# Reading mutations in a minibinder against a COQ10 START domain

The surface this binder covers is a largely nonpolar patch where a helix runs beside neighbouring loops. It belongs to the coenzyme Q-binding protein COQ10 START domain-containing protein from Mycobacteriales, and the binder is a helical miniprotein of 72 residues. Every structure and binding outcome here is computed, and nothing has been measured.

Target sequence: MAINESLEFDIDAPLTLVLDTLADVDALPDWSSAHSNVKVVERDANGRPSVVDASVGLLMFSDNLTFDYVFTDVSCKWDTRNEGTAVRSQGGIYELSPKGDDATHVKVTMYLDPKVKAPGFVVKKGIKLAMDIIKNGLTKEVMKRKAAA

Starting binder: QLSFFIELVMFIIAKIIDQGDEEAMEELIRELEDYLREYANDPNSDPELIAEVREALRIAKRERDLAFGRNQ

Predicted structure:
Amino acid sequence: MAINESLEFDIDAPLTLVLDTLADVDALPDWSSAHSNVKVVERDANGRPSVVDASVGLLMFSDNLTFDYVFTDVSCKWDTRNEGTAVRSQGGIYELSPKGDDATHVKVTMYLDPKVKAPGFVVKKGIKLAMDIIKNGLTKEVMKRKAAA
Amino acid sequence: QLSFFIELVMFIIAKIIDQGDEEAMEELIRELEDYLREYANDPNSDPELIAEVREALRIAKRERDLAFGRNQ
């Protein structure tokens, strides 16, 4: 059974910059230490990633996963295509809404269906922690890009 | 050869310590203890999982004492 968690936060940047940062998955290892060896395998008609290979890991554990990505003008959804060693499936969605021209509200929902036995409360804590890491990492990366523009 | 569960617990502990969040550590310990109180003697419980929860609890208590304990 998949365990599902959500987090909401604001980033002081235009929605298009937030979405473009999410679409630049090659930079994902720069702001998410859980991701490495990221490769865009396919792109959609708008040039955004549609299939992405990545290595995803914890301390000593690492899995090679393929993700299906779906973008709209206001959202980024990803889901694993294959099972890993410890994960049956993992995915989520970023839902973006503008807060004027210079800020964006972000709602991220993530799920994890573990393949191995673990108490649900531990998996839930893991997801919440991963989401806090994502919030801080994405915010810093977006603000870095905003400053460089 | 660590199980995914133990790795996940160690990941959570590492982030708690990095954030200096002693309350979150005590909450994790309390939740592990509560799990054992409820399920350790339940005949439907998986004994391998119970053993891993006991190990996770030992790890969490040791790491709490190292990171947040008094220097004595």
């Amino acid at each position: 059974m998949a365990i599902n968690e959500s987090l909401e936060f604001d980033i002081d940047a235009p929605l298009t910059l937030v979405l473009d940062t999410l679409a630049d998955v090659d930079a994902l290892p720069d702001w998410s230490s859980a991701h490495s060896n990221v490769k865009v395998v396919e792109r959609d008609a708008n040039g955004r990633p549609s299939v992405v290979d990545a290595s995803v890991g914890l301390l000593m554990f690492s899995d090679n996963l393929t993700f299906d990505y779906v973008f709209t003008d206001v959202s980024c959804k990803w889901d694993t295509r294959n099972e890993g060693t410890a994960v049956r499936s993992q995915g989520g969605i970023y839902e973006l809404s503008p807060k004027g021209d210079d800020a964006t509200h972000v709602k991220v929902t993530m799920y994890l269906d573990p393949k191995v036995k673990a108490p649900g409360f531990v998996v839930k804590k893991g997801i919440k922690l991963a989401m806090d890491i994502i919030k801080n990492g994405l915010t810093k990366e977006v603000m870095k890009r905003k400053a460089a523009a | 050869q660590l199980s995914f569960f133990i790795e996940l617990v160690m990941f959570i502990i590492a982030k708690i310590i990095d954030q200096g969040d002693e309350e979150a550590m005590e909450e994790l310990i309390r939740e592990l203890e509560d799990y054992l109180r409820e399920y350790a003697n339940d005949p439907n419980s998986d004994p391998e999982l119970i053993a891993e929860v006991r190990e996770a609890l030992r790890i969490a208590k040791r790491e709490r004492d190292l990171a947040f304990g008094r220097n004595q």

On the target, the helix contributes residues from F121 to I133, while the loops supply L58 to F61, A86, and V116 to P119. All mutations are in the binder. Each mutant is built from and compared with the current lead, which at first is the starting design.

## 1. Q19K + Y35Q

What happens when helix 1 gains a lysine and helix 2 gives up a tyrosine? Q19K + Y35Q is predicted to boost binding and becomes the current lead.

Q35 lies against the target's P119 and F121 just as the tyrosine did. K19 grazes the target's D132, where Q19 had no steady partner, while the binder's D46 loses contact with the target's K117. Attraction between lysine and aspartate may contribute, but neither mutation can be credited alone.

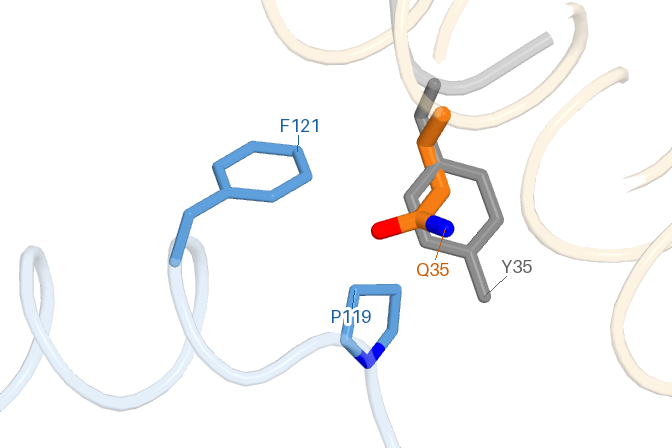
Y35Q beside the target's P119 and F121, with the old side chain in gray, the new one in orange and target residues in blue. In every panel, a dashed line is a polar contact in that particular model; the description keeps to bonds found in a majority of the models.

## 2. K15Q

Does the charge at position 15 in helix 1 matter? K15Q is predicted to leave binding about the same, so the current lead stays.

Both side chains rest on the target's L129, and the binder's M10 picks up a contact with the target's L59. A leucine offers a charge nothing to pair with, so the carbon stem common to lysine and glutamine probably does the work.

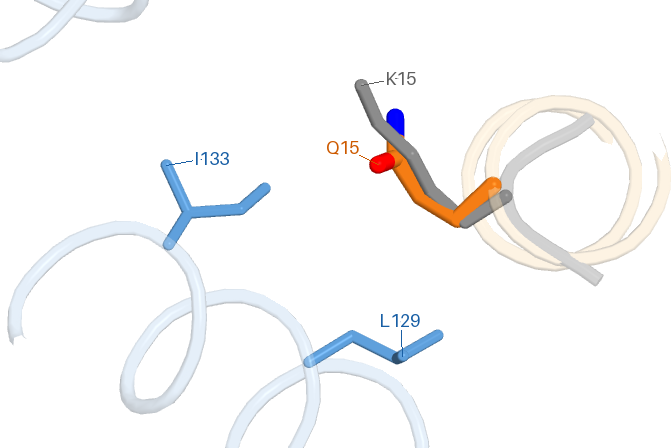
K15Q with the target's L129 and I133.

## 3. F11Y + E27R

How about a hydroxyl on the ring at 11 and a reversed charge at 27? F11Y + E27R is expected to hurt badly and is dropped.

F11, in helix 1, sits among the target's L58, L129 and I133. Tyrosine keeps the leucines but loses I133, although the binder's L8 now reaches L58. In helix 2, E27 brushed the target's K125, whereas R27 finds no steady contact. A hydroxyl in an oily site and a positive charge near lysine are both plausible causes.

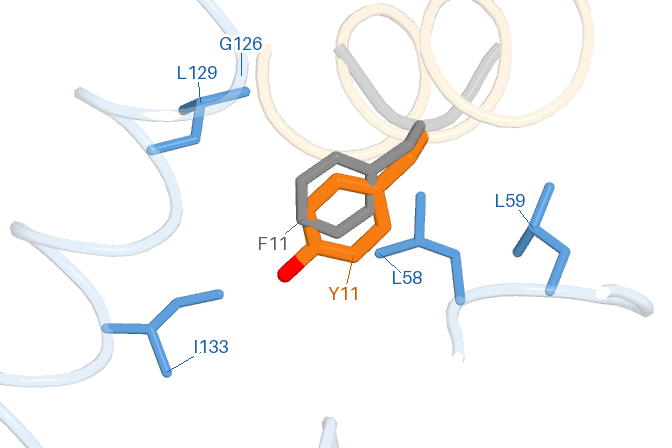
F11Y among the target's L58, L59, G126, L129 and I133.

## 4. F11W

What does a larger ring system do at 11? F11W is predicted to boost binding, and this mutant takes over as the current lead.

Tryptophan keeps phenylalanine's partners and adds the target's L59, G126 and A130. The small glycine and alanine plausibly leave room for the indole, letting it bury more surface between the target's helix and loop. Nearby, the binder's E7 gains a hydrogen bond to the backbone of L59, and its L8 meets L58. Because the mutation comes alone, the credit is its own.

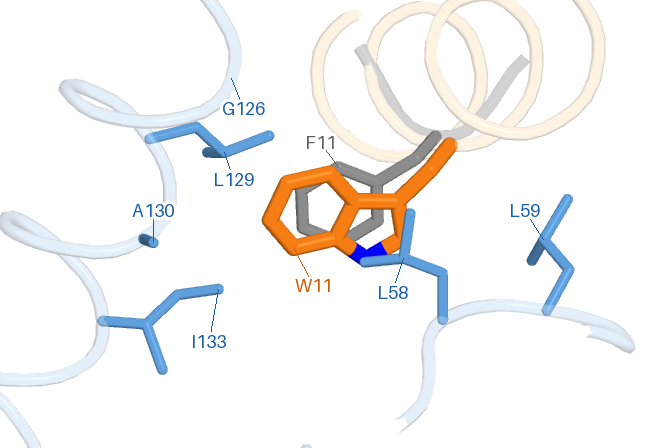
F11W surrounded by the target's L58, L59, G126, L129, A130 and I133.

## 5. L8Y + E31L

What follows from an aromatic at 8 and a leucine at 31? L8Y + E31L is predicted to diminish binding sharply and is discarded.

The mutant cannot be placed reliably on the target, so only the old contacts can guide us. L8, in helix 1, nestles against the target's L58, V122 and V123, where tyrosine may be too bulky. E31, in helix 2, touches the target's F121 and forms a salt bridge with K125, which leucine cannot do.

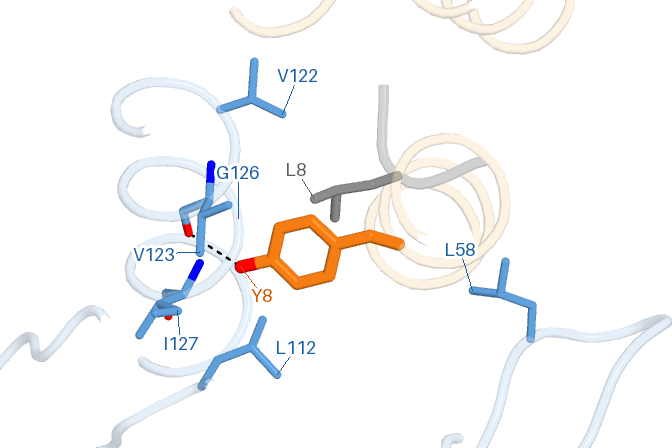
L8Y with the target's L58, L112, V122, V123, G126 and I127.

## 6. E7Q + L28W

Suppose the acid at 7 becomes an amide and position 28 grows: what then? E7Q + L28W is expected to hurt severely, leaving the current lead in place.

E7, in helix 1, lies along the target's L59, M60 and F61 and hydrogen-bonds to the backbone of each. Q7 leaves L59 and keeps only the bond to F61, perhaps because an amide accepts hydrogen bonds less well than a carboxylate. In helix 2, W28 adds the target's F121 and V122 to leucine's contact with K125, but the binder's E27 loses its salt bridge to that lysine. The added contacts do not rescue the pair.

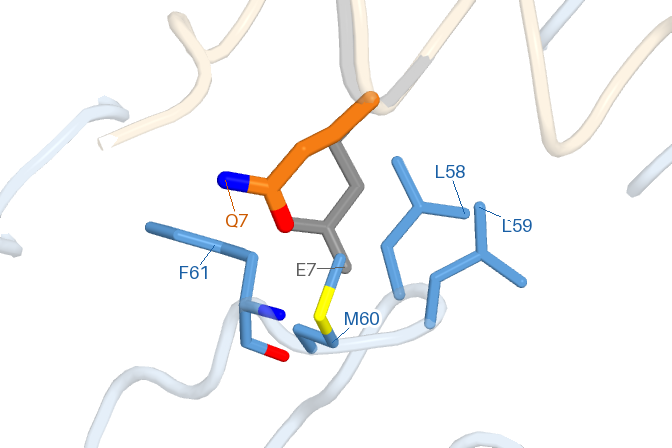
E7Q beside the target's loop residues L58 to F61.

## 7. F5L + L32H

What if a ring leaves position 5 and another arrives at 32? Predicted binding hardly moves with F5L + L32H, and the current lead is unchanged.

In helix 1, L5 retains the target's P119 and V122 but no longer reaches A118, and the neighbouring F4 loses the target's F61. In helix 2, histidine meets the target's F121 as leucine did. Both positions appear to have some latitude, though opposing effects could cancel.

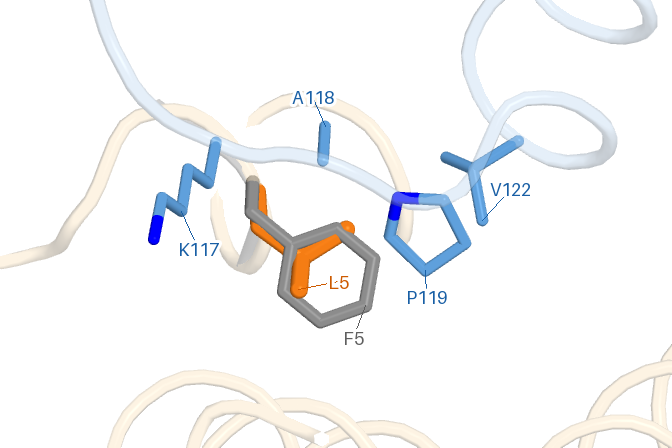
F5L near the target's K117, A118, P119 and V122.

## 8. I12K + Y39T

How does the binder take a lysine at 12 and a threonine at 39? I12K + Y39T is predicted to diminish binding greatly and is set aside.

No dependable bound arrangement emerges. In the current lead, I12 of helix 1 fits against the target's K125, G126 and L129, while Y39 of helix 2 only skims P119. Burying a positive charge beside the target's own lysine seems the likelier problem, but it is not tested separately.

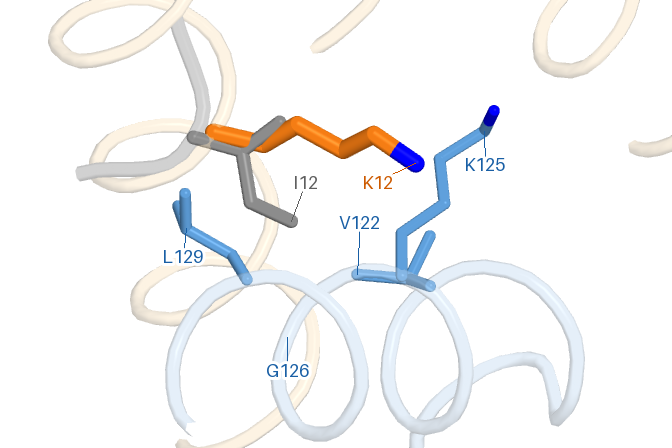
I12K laid onto the earlier design's pose, with the target's V122, K125, G126 and L129.

## 9. S3G + E7P

What do glycine and proline do near the start of helix 1? S3G + E7P is expected to hurt a great deal, so neither mutation is kept.

G3, in the opening loop, brushes the target's F61, where serine had no steady contact. P7 touches only F61, the hydrogen bonds to the target's backbone are gone, and the binder's L8 loses the target's L58. Proline cannot replace a carboxylate and may distort the helix. As with E7Q, a weakened hold on this loop accompanies the decline.

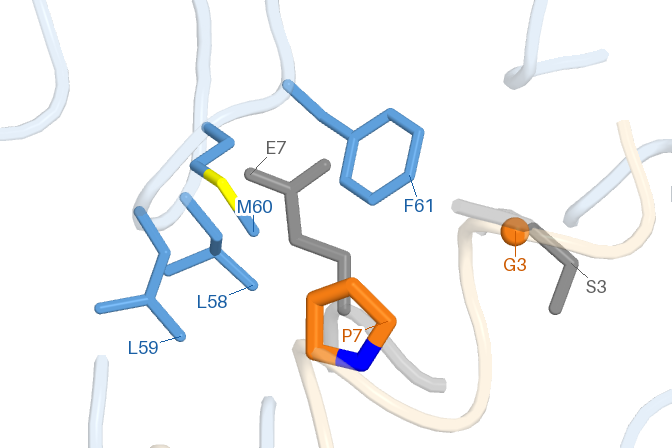
E7P and S3G alongside the target's L58 to F61.

## 10. K15Q + I16Y

How does K15Q fare with a tyrosine next door in helix 1? K15Q + I16Y is expected to help, and both mutations pass into the new current lead.

Q15 still rests on the target's L129. Y16 now joins it there, whereas isoleucine made no steady contact, and the binder's I12 gains the target's V122. K15Q alone was neutral in an earlier background, so the tyrosine is the probable source of the gain, perhaps by covering more of L129.

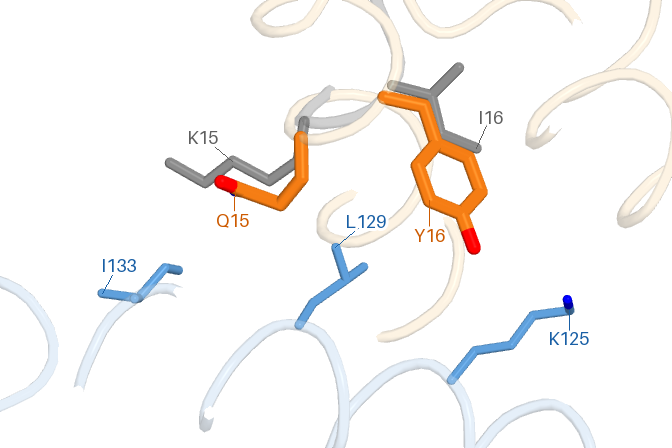
K15Q and I16Y with the target's K125, L129 and I133.

## 11. K19E + E31K

What if positions 19 and 31 trade charges? A steep fall in binding is predicted for K19E + E31K, which is not kept.

K31 still touches the target's F121 but loses the salt bridge with K125, putting like charges near each other. E19 gives up lysine's glancing contact with the target's L129. The binder's E7 and L8 also lose the target's L59 and L58, respectively. The reversal at 31 is the more obvious suspect, although the binder's unchanged net charge shows only that placement matters, not which mutation is responsible.

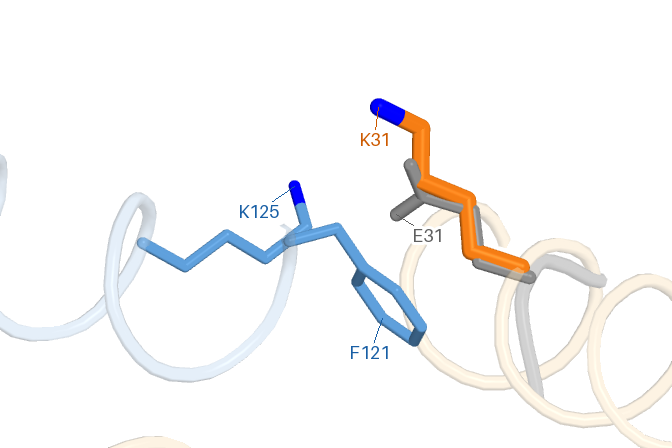
E31K facing the target's F121 and K125.

## 12. E31D + N71P

Does it matter if the acid at 31 is shorter and the tail carries a proline? E31D + N71P is expected neither to help nor to hurt, and the current lead stands.

Aspartate preserves the contact with the target's F121 and the salt bridge to K125, and also lies against that lysine. Position 71 has no steady target contact before or after. At 31, charge appears to matter more than length.

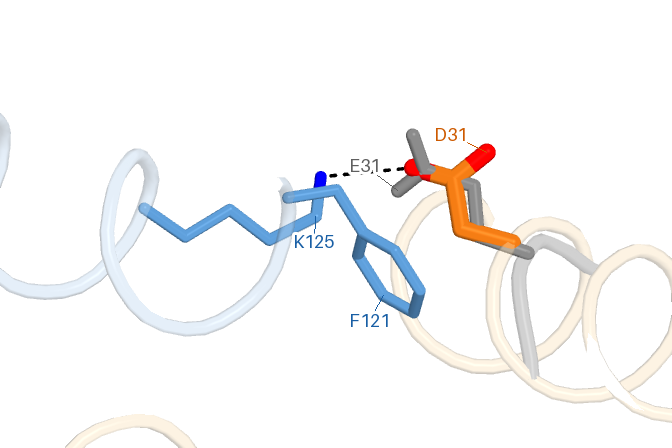
E31D next to the target's F121 and K125.

## 13. E27T + E31D

What happens when E31D is paired with a neutral residue at 27? With E27T + E31D, predicted binding is essentially level, so the current lead remains.

T27 only grazes the target's K125, to which E27 formed a salt bridge, but D31 keeps its own bridge and its contact with F121. The binder's E7 loses its hydrogen bond to the target's L59, evidently a tolerable loss here. The acid at 31 may be enough to satisfy K125.

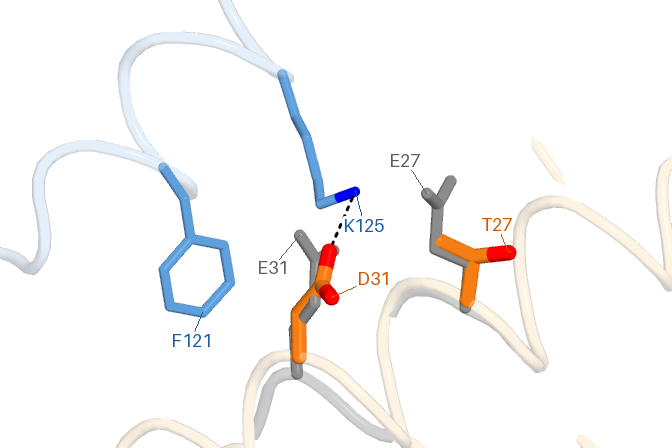
E31D and E27T with the target's F121 and K125.

## 14. L8T + I12L

How does helix 1 respond to a threonine at 8 and a leucine at 12? L8T + I12L is predicted to diminish binding and is passed over.

The smaller, more polar T8 keeps the target's V122 but loses L58 and V123. L12 keeps K125 and L129 but loses V122 and G126. The binder's Y16 and L28 also slip off the target's L129 and K125, and E7 loses its bond to L59, while F4 gains the target's P114. Together these changes suggest a looser fit along the target's helix.

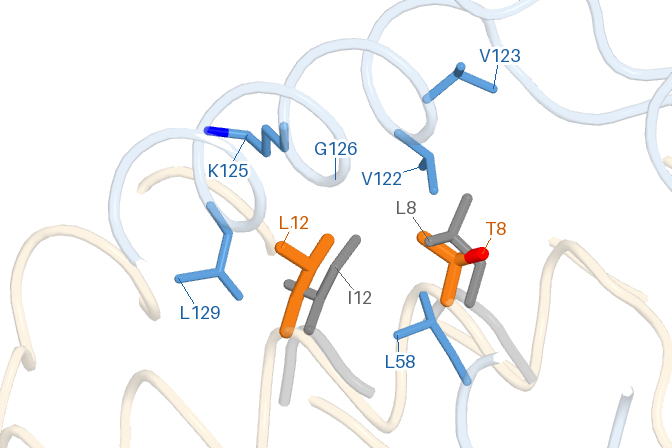
I12L and L8T among the target's L58, V122, V123, K125, G126 and L129.

## 15. S3V + Y39L

What about aliphatic side chains at 3 and 39? S3V + Y39L is expected to hurt, and the current lead is retained.

S3 and Y39 make only faint contact with the target's F61 and P119, respectively, and neither replacement has a steady partner. Such small losses do not really explain the outcome.

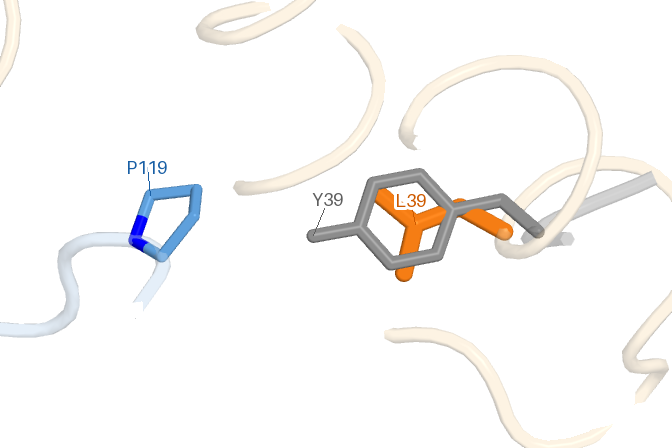
Y39L near the target's P119.

## 16. L49F

What does an aromatic ring do in helix 3? L49F makes no appreciable difference to predicted binding and is not carried forward.

Leucine touches the target's K117, and phenylalanine extends over A118 and P119 as well. Meanwhile the binder's E7 loses its hydrogen bond to the target's L59, and M10 loses contact with the same residue. Gains at one loop may be offset at the other.

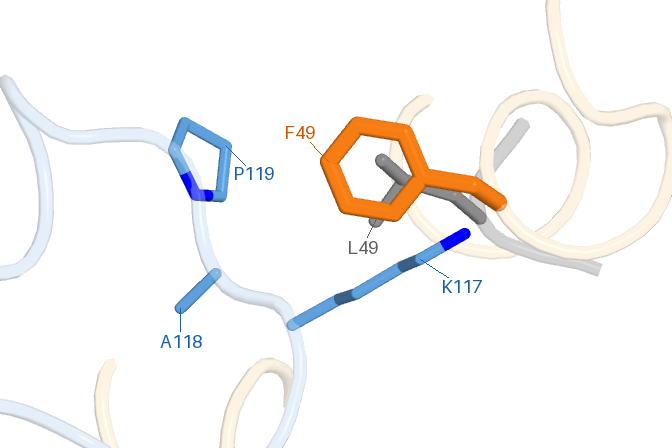
L49F beside the target's K117, A118 and P119.

## 17. I12L + Y16K

How does I12L behave alongside a lysine at 16? I12L + Y16K is predicted to diminish binding drastically and is rejected.

The prediction settles on no trustworthy placement. In the current lead, I12 spans the target's V122, K125, G126 and L129, and Y16 covers L129. Leucine branches differently from isoleucine, and lysine replaces a broad ring with a charge not far from the target's K125. Both mutants containing I12L fare poorly, but it never appears alone.

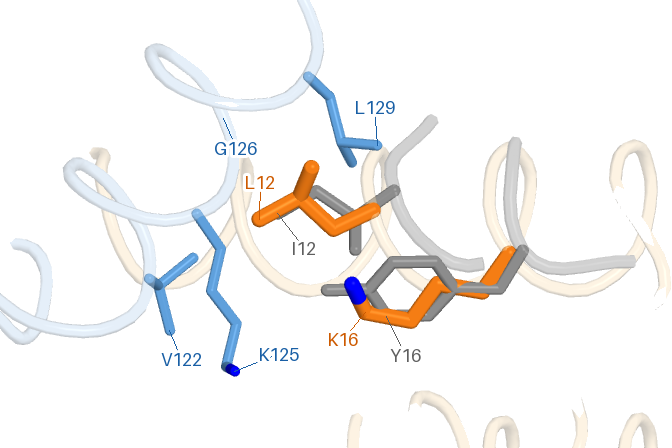
I12L and Y16K laid onto the earlier design's pose, with the target's V122, K125, G126 and L129.

## What this target wants from a binder

The best design is mutant 10, carrying F11W + K15Q + I16Y + Q19K + Y35Q. It is predicted to bind far better than the start, and its interface is modelled with confidence.

Final binder: QLSFFIELVMWIIAQYIDKGDEEAMEELIRELEDQLREYANDPNSDPELIAEVREALRIAKRERDLAFGRNQ

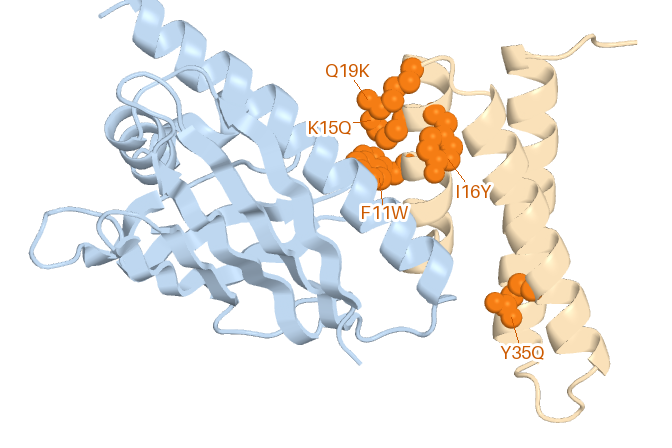
The final complex, with the target in pale blue, the binder in pale orange and side chains that differ from the start as orange spheres.

The predictions favor an interface carried by the binder's helix 1. The clearest preference is tryptophan at 11, between the target's L58 and L59 and its helix from G126 to I133. Around it they favor aliphatic L8 and I12 against that helix, and probably an aromatic at 16 over L129. The binder's F4 and F5 add nonpolar cover near the target's V116 to P119, with leucine apparently acceptable at 5.

The favored polar anchors are glutamate at 7, bonded to the target's backbone from L59 to F61, and glutamate or aspartate at 31, paired with the target's K125. Positions 15, 32 and 49 look more forgiving, and 27 can be neutral while 31 stays acidic.

The predictions disfavor positive charges near the target's K125, replacing E7, reshaping L8 or I12, and tyrosine at 11, though all of these warnings come from paired mutations. Nor do they reward extra contact for its own sake: bulk helps at 11, where the target's hydrogen-bonding loop stays engaged, but brings no predicted gain at 49 or in the mutant that enlarges 28.